User: What chemical problem does this site pose for an antibody? The target is a secretion system C-terminal sorting domain-containing protein from Hymenobacter, possibly a single domain of it.

Target: MELQQRSIQTEAYPNPTGRDATINFSVPRSGHVKVDVYNALGSYVTTLYDGDAKGGENNAVVLKGAQLPTGTYYYKVTSDGKTKTNRISLVK

Starting antibody Fv: VH: QVQLVESGGGVVQPGRSLRLSCAASGFTFSNYAMHWVRQAPGKGLEWVALIRYDGSKKYYADSVKGRFTISRDNSKNTVYLQVNTLRAEDTALYYCARELSTYGDTVISGLAYWGQGTLVTVSS VL: QSVLTQPPSVSAAPGQMVTISCSGSSSNFGIAEISWYQHLPGTAPKLLIYDDNNRPSGIPDRFSGSKSGTSVTLGITGLQTGDEADYYCGTDELSTQTGVFGGGTKLTVL

A model of the two together, with the target as the first chain:
Amino acid sequence: MELQQRSIQTEAYPNPTGRDATINFSVPRSGHVKVDVYNALGSYVTTLYDGDAKGGENNAVVLKGAQLPTGTYYYKVTSDGKTKTNRISLVK
Amino acid sequence: QVQLVESGGGVVQPGRSLRLSCAASGFTFSNYAMHWVRQAPGKGLEWVALIRYDGSKKYYADSVKGRFTISRDNSKNTVYLQVNTLRAEDTALYYCARELSTYGDTVISGLAYWGQGTLVTVSS
Amino acid sequence: QSVLTQPPSVSAAPGQMVTISCSGSSSNFGIAEISWYQHLPGTAPKLLIYDDNNRPSGIPDRFSGSKSGTSVTLGITGLQTGDEADYYCGTDELSTQTGVFGGGTKLTVL
């Protein structure tokens, strides 16, 4: 029996990036969504999205890397008490 | 239905090598990252290695780095673990496991499907 | 050793509830999603919870996962004798891009 893939869908490109990365996300149910970014030490860096999103629609936000050190970053999409975290490599 | 069947385990002397295989069926194998996880007698689960769906990235636990090599052949729906320079502490039941999510180039997601394991015993 | 700490054992009577904690020493613990596994003797491990608090199809809702900051727990209510097993948390060690499990918790149902 194949297990159901879950609800939040997200990916980032380019990854690795030399500067900016676009983060696409969609959520299964309409509601409030946050996209937060953390560095490799787990420290909060910024919030890229904090607002409503319609279920099933594709959304995009940009991580702007010009002001960030080279390194590994993580973004977390939070919706309806659920989360999904992905990695972005910034290589300047 | 998803099936993972490990093979290639056995009793070997320290310093020797084995190649473990995991034959996959019931899903599009080339869409999924694959993992090896082991359990030594009386111990818990220990993650060993993972390989990206296309074979382009491989990651290893520190305890096996430099000694073990994960590989895959997507035309044969098989993932391998070459276990070299075996030590007594490598004695374990070795499981093959598939990630939940397709095209994993992200943070490791849950391990949704597991085989029954193949036993490696390192004994003089 | 495992980098994630779990209590070695927990116990309760049928119908009761337990919680099992999972903690890591790494400064980035809690950023990556937590998964939970049930390991019954003689069988392969089984995914109970993924992405902190999602149940795969076929897992009853008496199993729940929770993560608030670095506070991570598996909850099991309405305990049944068939729940007697070893339980493991798992996550990604983000700095090394490697998997990690907890040391495991043996649940005894009295």
């Amino acid at each position: 029996m194949e297990l159901q893939q879950r609800s939040i869908q997200t990916e980032a490109y380019p990854n690795p990036t030399g500067r900016d990365a676009t983060i696409n996300f969609s959520v299964p149910r309409s509601g409030h969504v946050k996209v937060d970014v953390y560095n490799a030490l787990g420290s909060y860096v910024t919030t890229l999205y904090d607002g409503d999103a319609k279920g099933g629609e594709n959304n995009a936000v940009v991580l702007k890397g010009a002001q960030l050190p080279t390194g590994t970053y993580y973004y977390k999409v939070t919706s309806d008490g659920k989360t999904k975290t992905n990695r972005i490599s910034l290589v300047k | 239905q998803v099936q993972l069947v490990e093979s290639g385990g056995g009793v070997v002397q320290p310093g020797r090598s084995l190649r473990l295989s995991c034959a996959a069926s019931g899903f599009t194998f080339s869409n999924y990252a694959m993992h090896w996880v082991r359990q030594a007698p009386g111990k818990g689960l220990e993650w060993v290695a993972l390989i990206r769906y296309d074979g382009s990235k491989k990651y290893y636990a520190d305890s096996v780095k430099g000694r073990f090599t994960i590989s895959r052949d997507n035309s044969k729906n098989t993932v391998y673990l070459q276990v070299n320079t075996l030590r007594a502490e490598d004695t374990a039941l070795y499981y093959c496991a598939r990630e939940l999510s397709t095209y994993g180039d992200t943070v490791i997601s849950g391990l949704a499907y597991w085989g029954q394991g193949t036993l490696v015993t390192v004994s003089s | 050793q495992s980098v994630l700490t779990q209590p070695p054992s927990v116990s309760a009577a049928p119908g009761q509830m337990v919680t099992i904690s999972c903690s890591g020493s790494s400064s980035n613990f809690g950023i990556a999603e937590i998964s939970w596994y049930q390991h019954l003797p003689g069988t392969a491990p089984k995914l109970l919870i993924y992405d902190d608090n999602n149940r795969p199809s076929g897992i009853p809702d008496r199993f729940s996962g929770s993560k608030s900051g670095t506070s991570v727990t598996l909850g099991i209510t309405g305990l049944q004798t068939g729940d007697e097993a070893d339980y493991y948390c798992g996550t990604d060690e983000l700095s090394t891009q490697t998997g990690v499990f907890g040391g495991g918790t043996k649940l005894t149902v009295l």

Advisor: The site mixes charged, polar and aromatic side chains, mostly on strands, so a binder must compensate for the water it strips from polar groups. Every structure and binding outcome here is computed from modeled complexes rather than measured.

HC and LC mark the binder's heavy and light chains; unmarked residues are the target's. Numbering is sequential along each chain.

User: Are HC Ala112Leu, LC Asn53Asp and LC Gln97Trp tolerated together without loss of affinity?

Advisor: They sit in CDR-H3, CDR-L2 and CDR-L3, with unknown contacts because the starting design cannot be placed reliably on the target. Predicted affinity is lost. The variant's placement is also uncertain, so contacts offer no explanation.

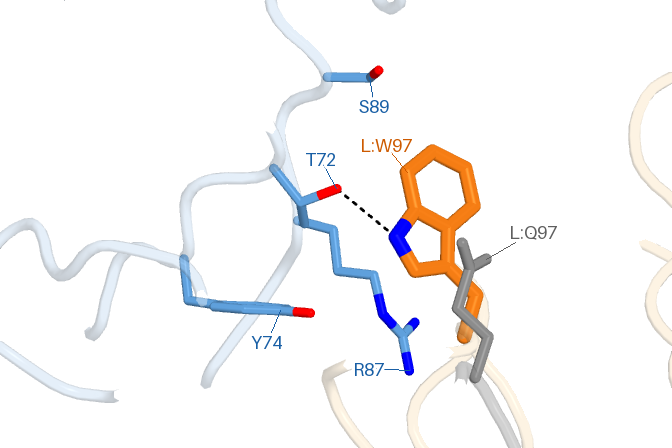
LC Gln97Trp with target Tyr74 and Arg87, showing the old side chain in gray, the new in orange and the target's residues in blue. Only one of the repeated predictions is pictured each time, with dashes for its possible hydrogen bonds; the text goes by what most predictions agree on, which may be fewer bonds.

User: Does the variant with LC Ser27Ile in CDR-L1 and LC Asp51Ser in CDR-L2 gain or lose affinity against the start?

Advisor: It loses predicted affinity. A hydroxyl goes at one position and a charge at the other, but without a dependable pose neither can be blamed.

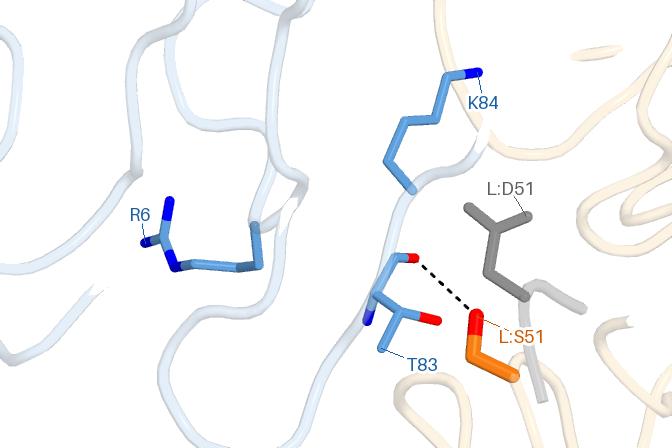
LC Asp51Ser with target Arg6, Thr83 and Lys84.

User: Do LC Asp51Trp and LC Asp52Leu, both in CDR-L2, reduce affinity?

Advisor: Yes, they are predicted to reduce it. Removing two acids might be costly against a lysine-bearing surface, though the binding geometry remains unresolved.

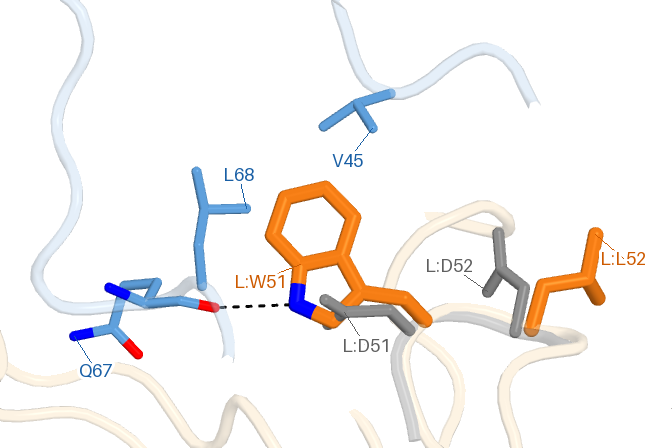
LC Asp51Trp and LC Asp52Leu with target Val45, Gln67 and Leu68, the old binder laid onto the new pose.

User: Can the binder tolerate LC Glu33Asp in CDR-L1, LC Tyr50Gln in the framework and LC Asp92Ala in CDR-L3?

Advisor: No, computed affinity falls below the start's. One acid is shortened, another removed and a ring lost, with no trustworthy contacts to show which matters.

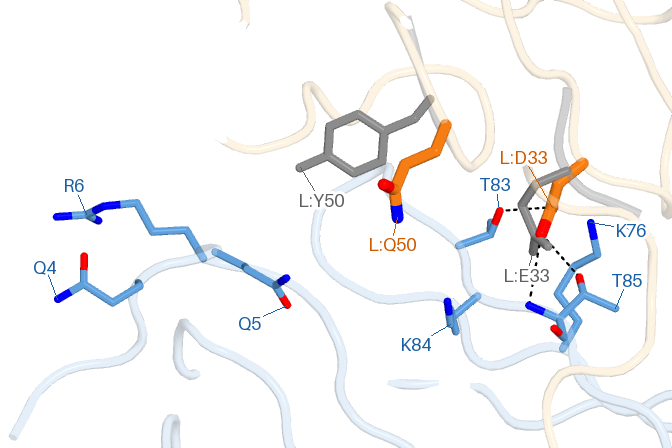
LC Glu33Asp and LC Tyr50Gln with target Gln5, Lys76, Lys84 and Thr85.

User: Explain whether HC Ser101Thr in CDR-H3, with LC Tyr50Trp, gains or loses affinity.

Advisor: The pair loses modeled affinity. Both add bulk, but the pose is too uncertain to infer a clash. The start remains the best design so far.

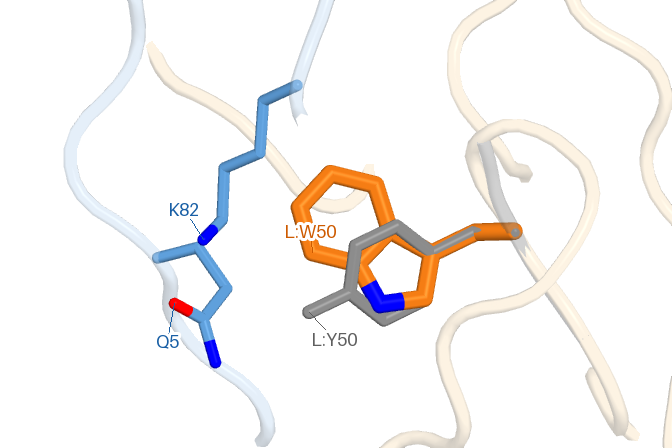
LC Tyr50Trp with target Gln5 and Lys82, the old binder laid onto the new pose.

User: Does LC Asp92Glu alone reduce affinity?

Advisor: No, it raises predicted affinity greatly. The complex now has a well-defined pose, in which LC Glu92 forms a salt bridge with Arg87. The charge is unchanged, so the extra methylene probably supplies the reach that aspartate lacks. This replacement is carried forward.

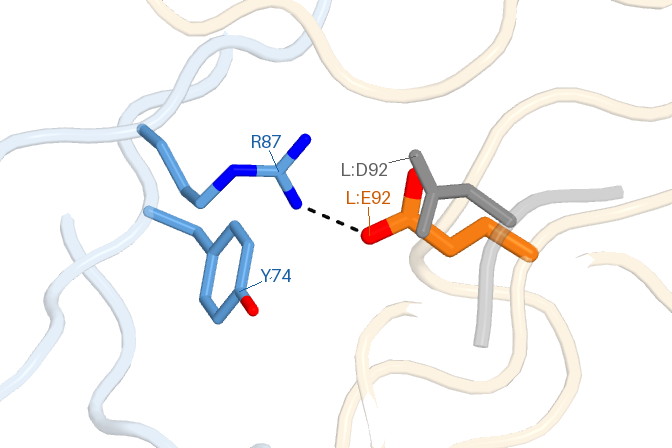
LC Asp92Glu with target Tyr74 and Arg87.

User: In that design, are LC Asp52Ile and LC Asn54Gln tolerated?

Advisor: In CDR-L2, LC Asp52 grazes Thr83, while LC Asn54 rests against Lys82 and hydrogen-bonds to it. Replacing them costs predicted affinity. The pose shifts, LC Ile52 has no lasting contact, and LC Gln54 only brushes Gly81 and Lys82. The longer amide may misplace the hydrogen bond.

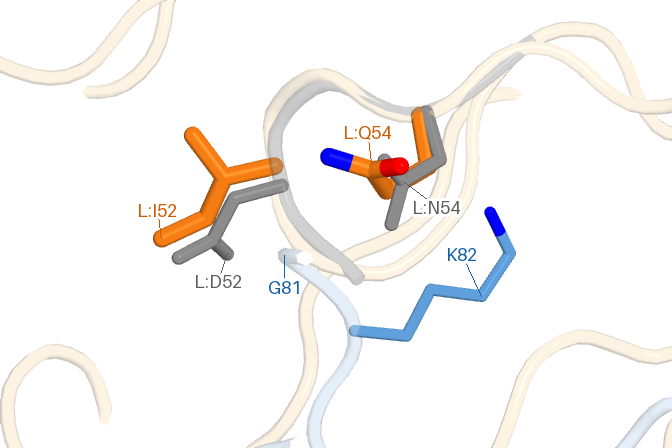
LC Asn54Gln and LC Asp52Ile with target Gly81 and Lys82, the old binder laid onto the new pose.

User: Is affinity gained or lost with HC Leu100Gly, LC Tyr50Val and LC Asp52Ser?

Advisor: HC Leu100 in CDR-H3 lies against Leu3, LC Tyr50 hydrogen-bonds to that residue's backbone, and LC Asp52 skims Thr83. The prediction is a large loss. The smaller side chains keep faint contacts at most, and the salt bridge from LC Glu33 to Lys76 disappears. New contacts elsewhere apparently cannot compensate.

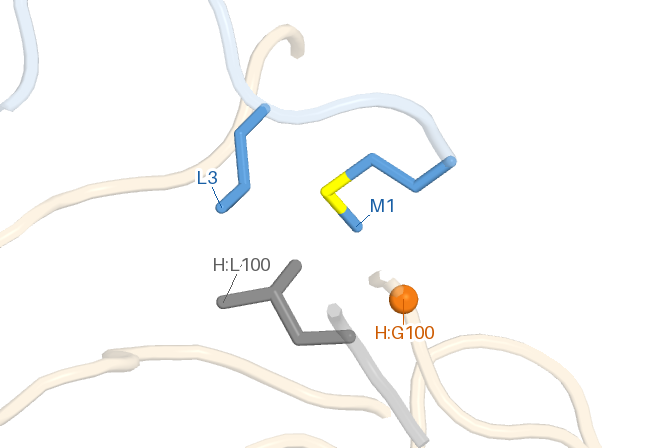
HC Leu100Gly with target Met1 and Leu3.

User: Do LC Ser27Gly and LC Ile31Met weaken binding?

Advisor: In CDR-L1, LC Ser27 grazes Leu41, while LC Ile31 sits against Tyr38 and Gly42 and hydrogen-bonds through its backbone to Lys76. Predicted binding weakens sharply, and no reliable pose remains. Both replacements add flexibility, which may unsettle the loop.

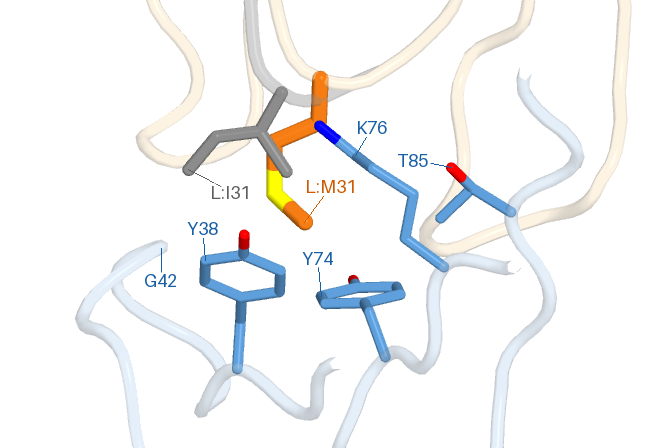
LC Ile31Met with target Tyr38, Gly42 and Lys76.

User: Are HC Ser101Ala, HC Asp105Thr and LC Glu92Arg tolerated?

Advisor: HC Ser101 hydrogen-bonds to Lys84. Both acids form salt bridges with Arg87, and HC Asp105 also pairs with it backbone to backbone. Much of the predicted affinity is lost, along with a dependable pose. Swapping two acids near Arg87 for a neutral and a positive residue plausibly turns attraction into repulsion.

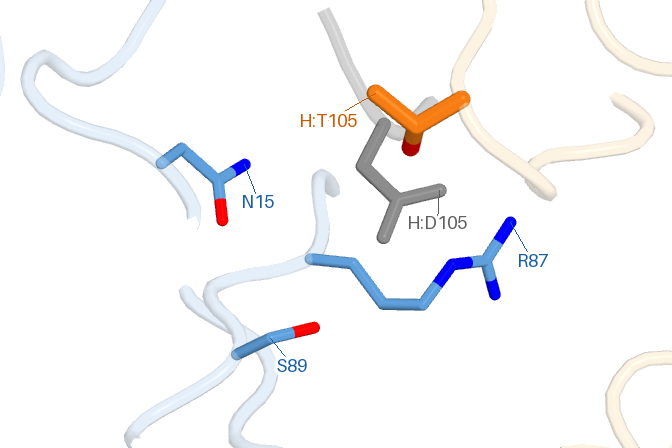
HC Asp105Thr with target Asn15, Arg87 and Ser89, the variant laid onto the earlier design's pose.

User: Explain whether HC Tyr32Ile with LC Ser27Asn gains or loses affinity.

Advisor: HC Tyr32 in CDR-H1 has no stable target contact, and LC Ser27 only brushes Leu41. Expected affinity is about the same. Neither new residue engages the target steadily, so little seems to be at stake. The pair is not kept.

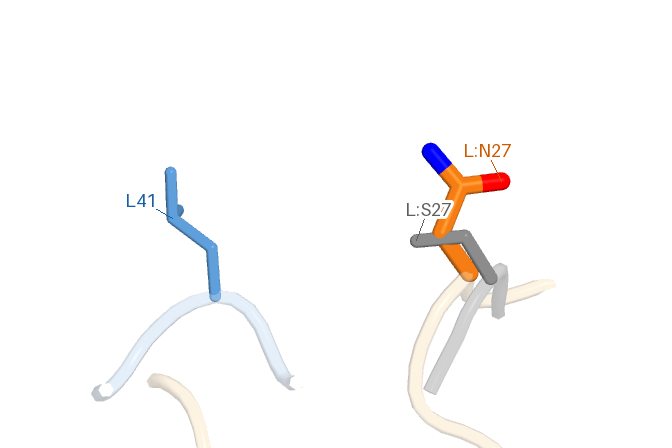
LC Ser27Asn with target Leu41.

User: Do HC Gly104Phe and HC Asp105Asn in CDR-H3 reduce affinity?

Advisor: HC Gly104 makes no persistent contact, while HC Asp105 has its salt bridge and backbone bond with Arg87. The pair raises predicted affinity and is carried forward. HC Phe104 lies against Glu11 and its backbone hydrogen-bonds to Asn86, whereas HC Asn105 merely grazes Lys84 and Asn86. The new contacts may outweigh the lost ones, though neither replacement is isolated.

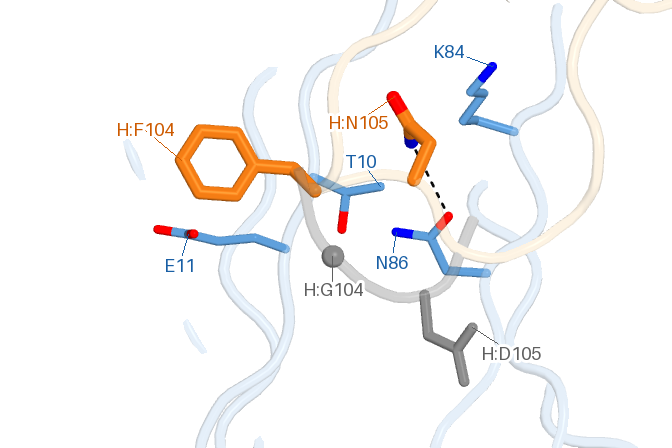
HC Asp105Asn and HC Gly104Phe with target Glu11, Lys84 and Asn86, the old binder laid onto the new pose.

User: Does this design tolerate HC Thr106Val, HC Tyr113Trp and LC Glu33Arg?

Advisor: In CDR-H3, the HC Thr106 backbone hydrogen-bonds to Asn86 and Arg87, and HC Tyr113 rests on Met1 and Leu3. LC Glu33 forms a salt bridge with Lys76 and lies along Thr83, Lys84 and Thr85, hydrogen-bonding to both threonines. Computed affinity drops.

HC Val106 keeps the backbone bonds, HC Trp113 disengages, and LC Arg33 loses the bridge and the bonds to the threonine side chains. Reversing the charge beside Lys76 is a likely contributor.

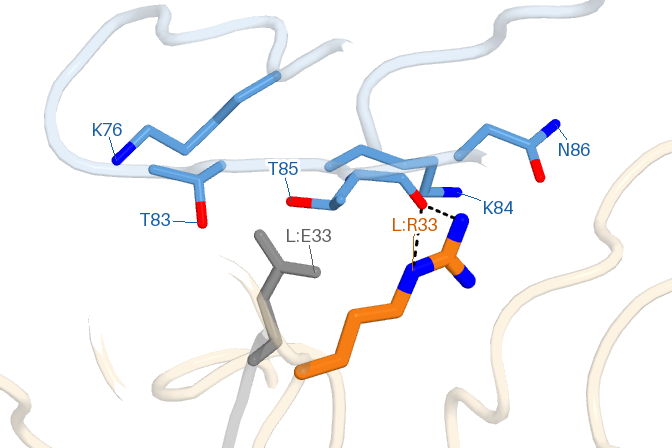
LC Glu33Arg with target Lys76, Thr83 and Thr85.

User: Do HC Asn105Glu, LC Ile31Thr and LC Arg55Asn bring a gain or a loss?

Advisor: HC Asn105 lightly touches Lys84 and Asn86, LC Ile31 leans on Tyr38 and Gly42 with backbone bonds to Lys76 and Thr85, and LC Arg55 in CDR-L2 skims Gln5. The variant loses predicted affinity. HC Glu105 gains a backbone bond with Arg87, but LC Thr31 gives up Gly42 and Thr85, and LC Asn55 has no regular partner. Threonine may fill isoleucine's space poorly.

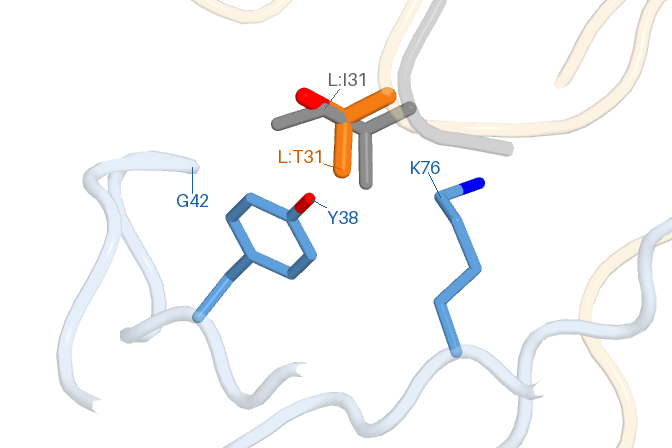
LC Ile31Thr with target Tyr38, Gly42 and Lys76.

User: Do HC Phe104Ile, HC Tyr113Asp and LC Gln97Glu lower affinity?

Advisor: HC Phe104 contacts Glu11 and Asn86, HC Tyr113 contacts Met1 and Leu3, and LC Gln97 lies against Arg87. Modeled affinity rises, making this the best design so far. Neither new HC residue holds a steady contact, but LC Glu97 keeps the packing and adds a salt bridge with Arg87. That bridge is a plausible cause, although all three change together.

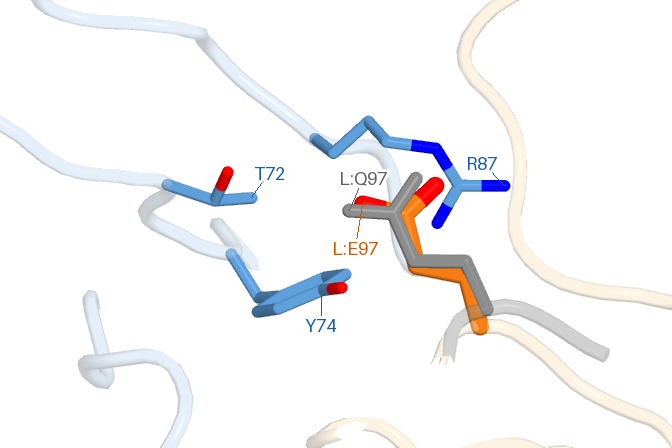
LC Gln97Glu with target Thr72, Tyr74 and Arg87.

User: Are HC Arg52Asp and LC Glu33Asn tolerated without loss?

Advisor: HC Arg52 in CDR-H2 sits near the like charge of Arg87, and LC Glu33 has its network with Lys76 and Thr83 through Thr85. Predicted affinity is lost. HC Asp52 finds no stable partner, and LC Asn33 retains only Thr85. Any relief from repulsion seems too small to offset the broken network.

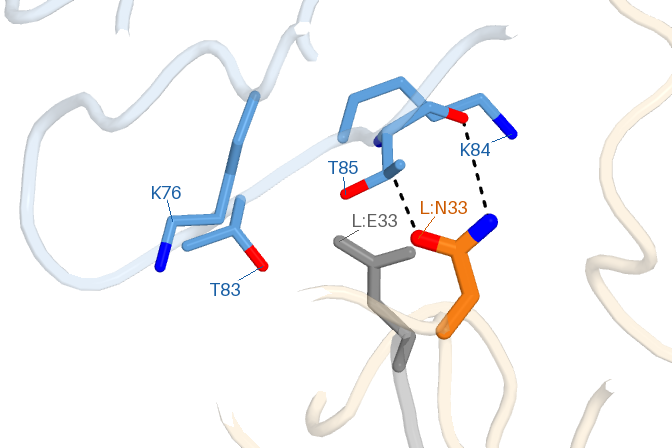
LC Glu33Asn with target Lys76, Thr83, Lys84 and Thr85.

User: Explain whether the variant with HC Arg52Glu, HC Val107Tyr and LC Glu92Asp gains or loses affinity.

Advisor: HC Arg52 is near Arg87, which LC Glu92 bridges. HC Val107 in CDR-H3 fits against Tyr74 and Thr85, pairing backbones with the latter. Computed affinity falls steeply, and the pose becomes unreliable. Shortening the acid undoes the earlier gain in reach, and tyrosine may be too bulky for valine's place.

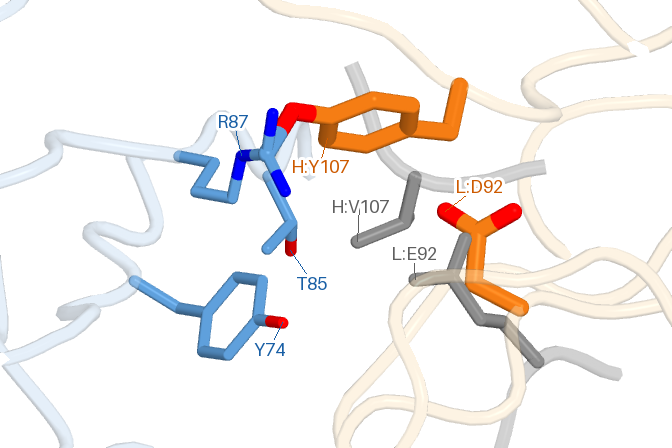
HC Val107Tyr and LC Glu92Asp with target Tyr74, Thr85 and Arg87.

User: Does LC Ser27Val alone reduce affinity?

Advisor: In the best design so far, LC Ser27 hydrogen-bonds to the Leu41 backbone. Valine reduces predicted affinity greatly. It only brushes Leu41 and Gly42, and hydrogen bonds also vanish from LC Asn28 to Ala40, LC Glu33 to Thr83 and HC Thr106 to Arg87. Since asparagine is tolerated here in an earlier variant without steady contact, a branched, nonpolar side chain may disturb the loop beyond removing one bond.

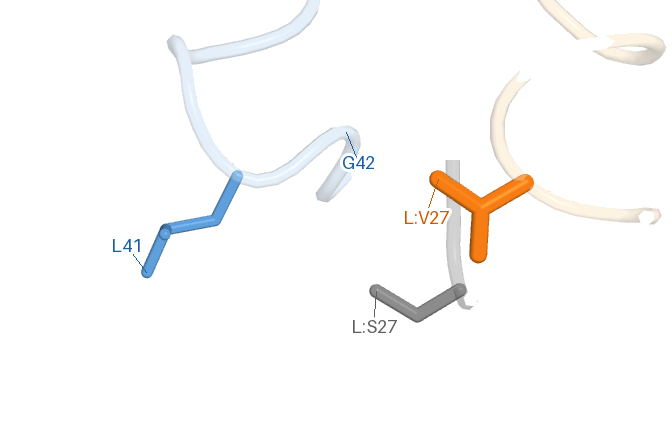
LC Ser27Val with target Leu41 and Gly42.

User: Which design is best overall?

Advisor: The one carrying HC Gly104Ile, HC Asp105Asn, HC Tyr113Asp, LC Asp92Glu and LC Gln97Glu. Its interface is modeled with confidence, and it is predicted to bind far better than the start.

Final design: VH: QVQLVESGGGVVQPGRSLRLSCAASGFTFSNYAMHWVRQAPGKGLEWVALIRYDGSKKYYADSVKGRFTISRDNSKNTVYLQVNTLRAEDTALYYCARELSTYINTVISGLADWGQGTLVTVSS VL: QSVLTQPPSVSAAPGQMVTISCSGSSSNFGIAEISWYQHLPGTAPKLLIYDDNNRPSGIPDRFSGSKSGTSVTLGITGLQTGDEADYYCGTEELSTETGVFGGGTKLTVL

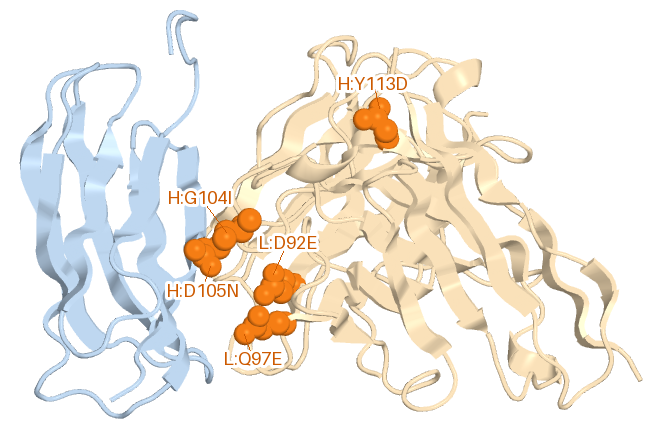
The final complex, with the target in pale blue, the binder in pale orange and side chains that differ from the start as orange spheres.

User: What does this target want from a binder?

Advisor: The predictions favor acids long enough to reach its basic residues. LC Glu92 at Arg87 has the clearest support, joined by LC Glu97 at the same arginine, LC Glu33 at Lys76 and LC Asp51 at Lys84.

They also favor HC Asn105, HC Thr106 and HC Val107 hydrogen-bonding along the strand from Thr85 to Arg87. Branched hydrophobic side chains suit the tyrosines, with LC Ile31 on Tyr38 and HC Val107 and LC Leu94 on Tyr74. Small polar residues supply further hydrogen bonds: LC Ser27 and LC Asn28 to the Leu41 and Ala40 backbones, and LC Asn54 to Lys82.

The predictions disfavor valine at LC 27. Less certainly, because the replacements come in groups, they disfavor shortening or reversing the acids at LC 33 and LC 92, replacing LC Ile31, enlarging HC Val107, and trimming HC Leu100 and LC Tyr50.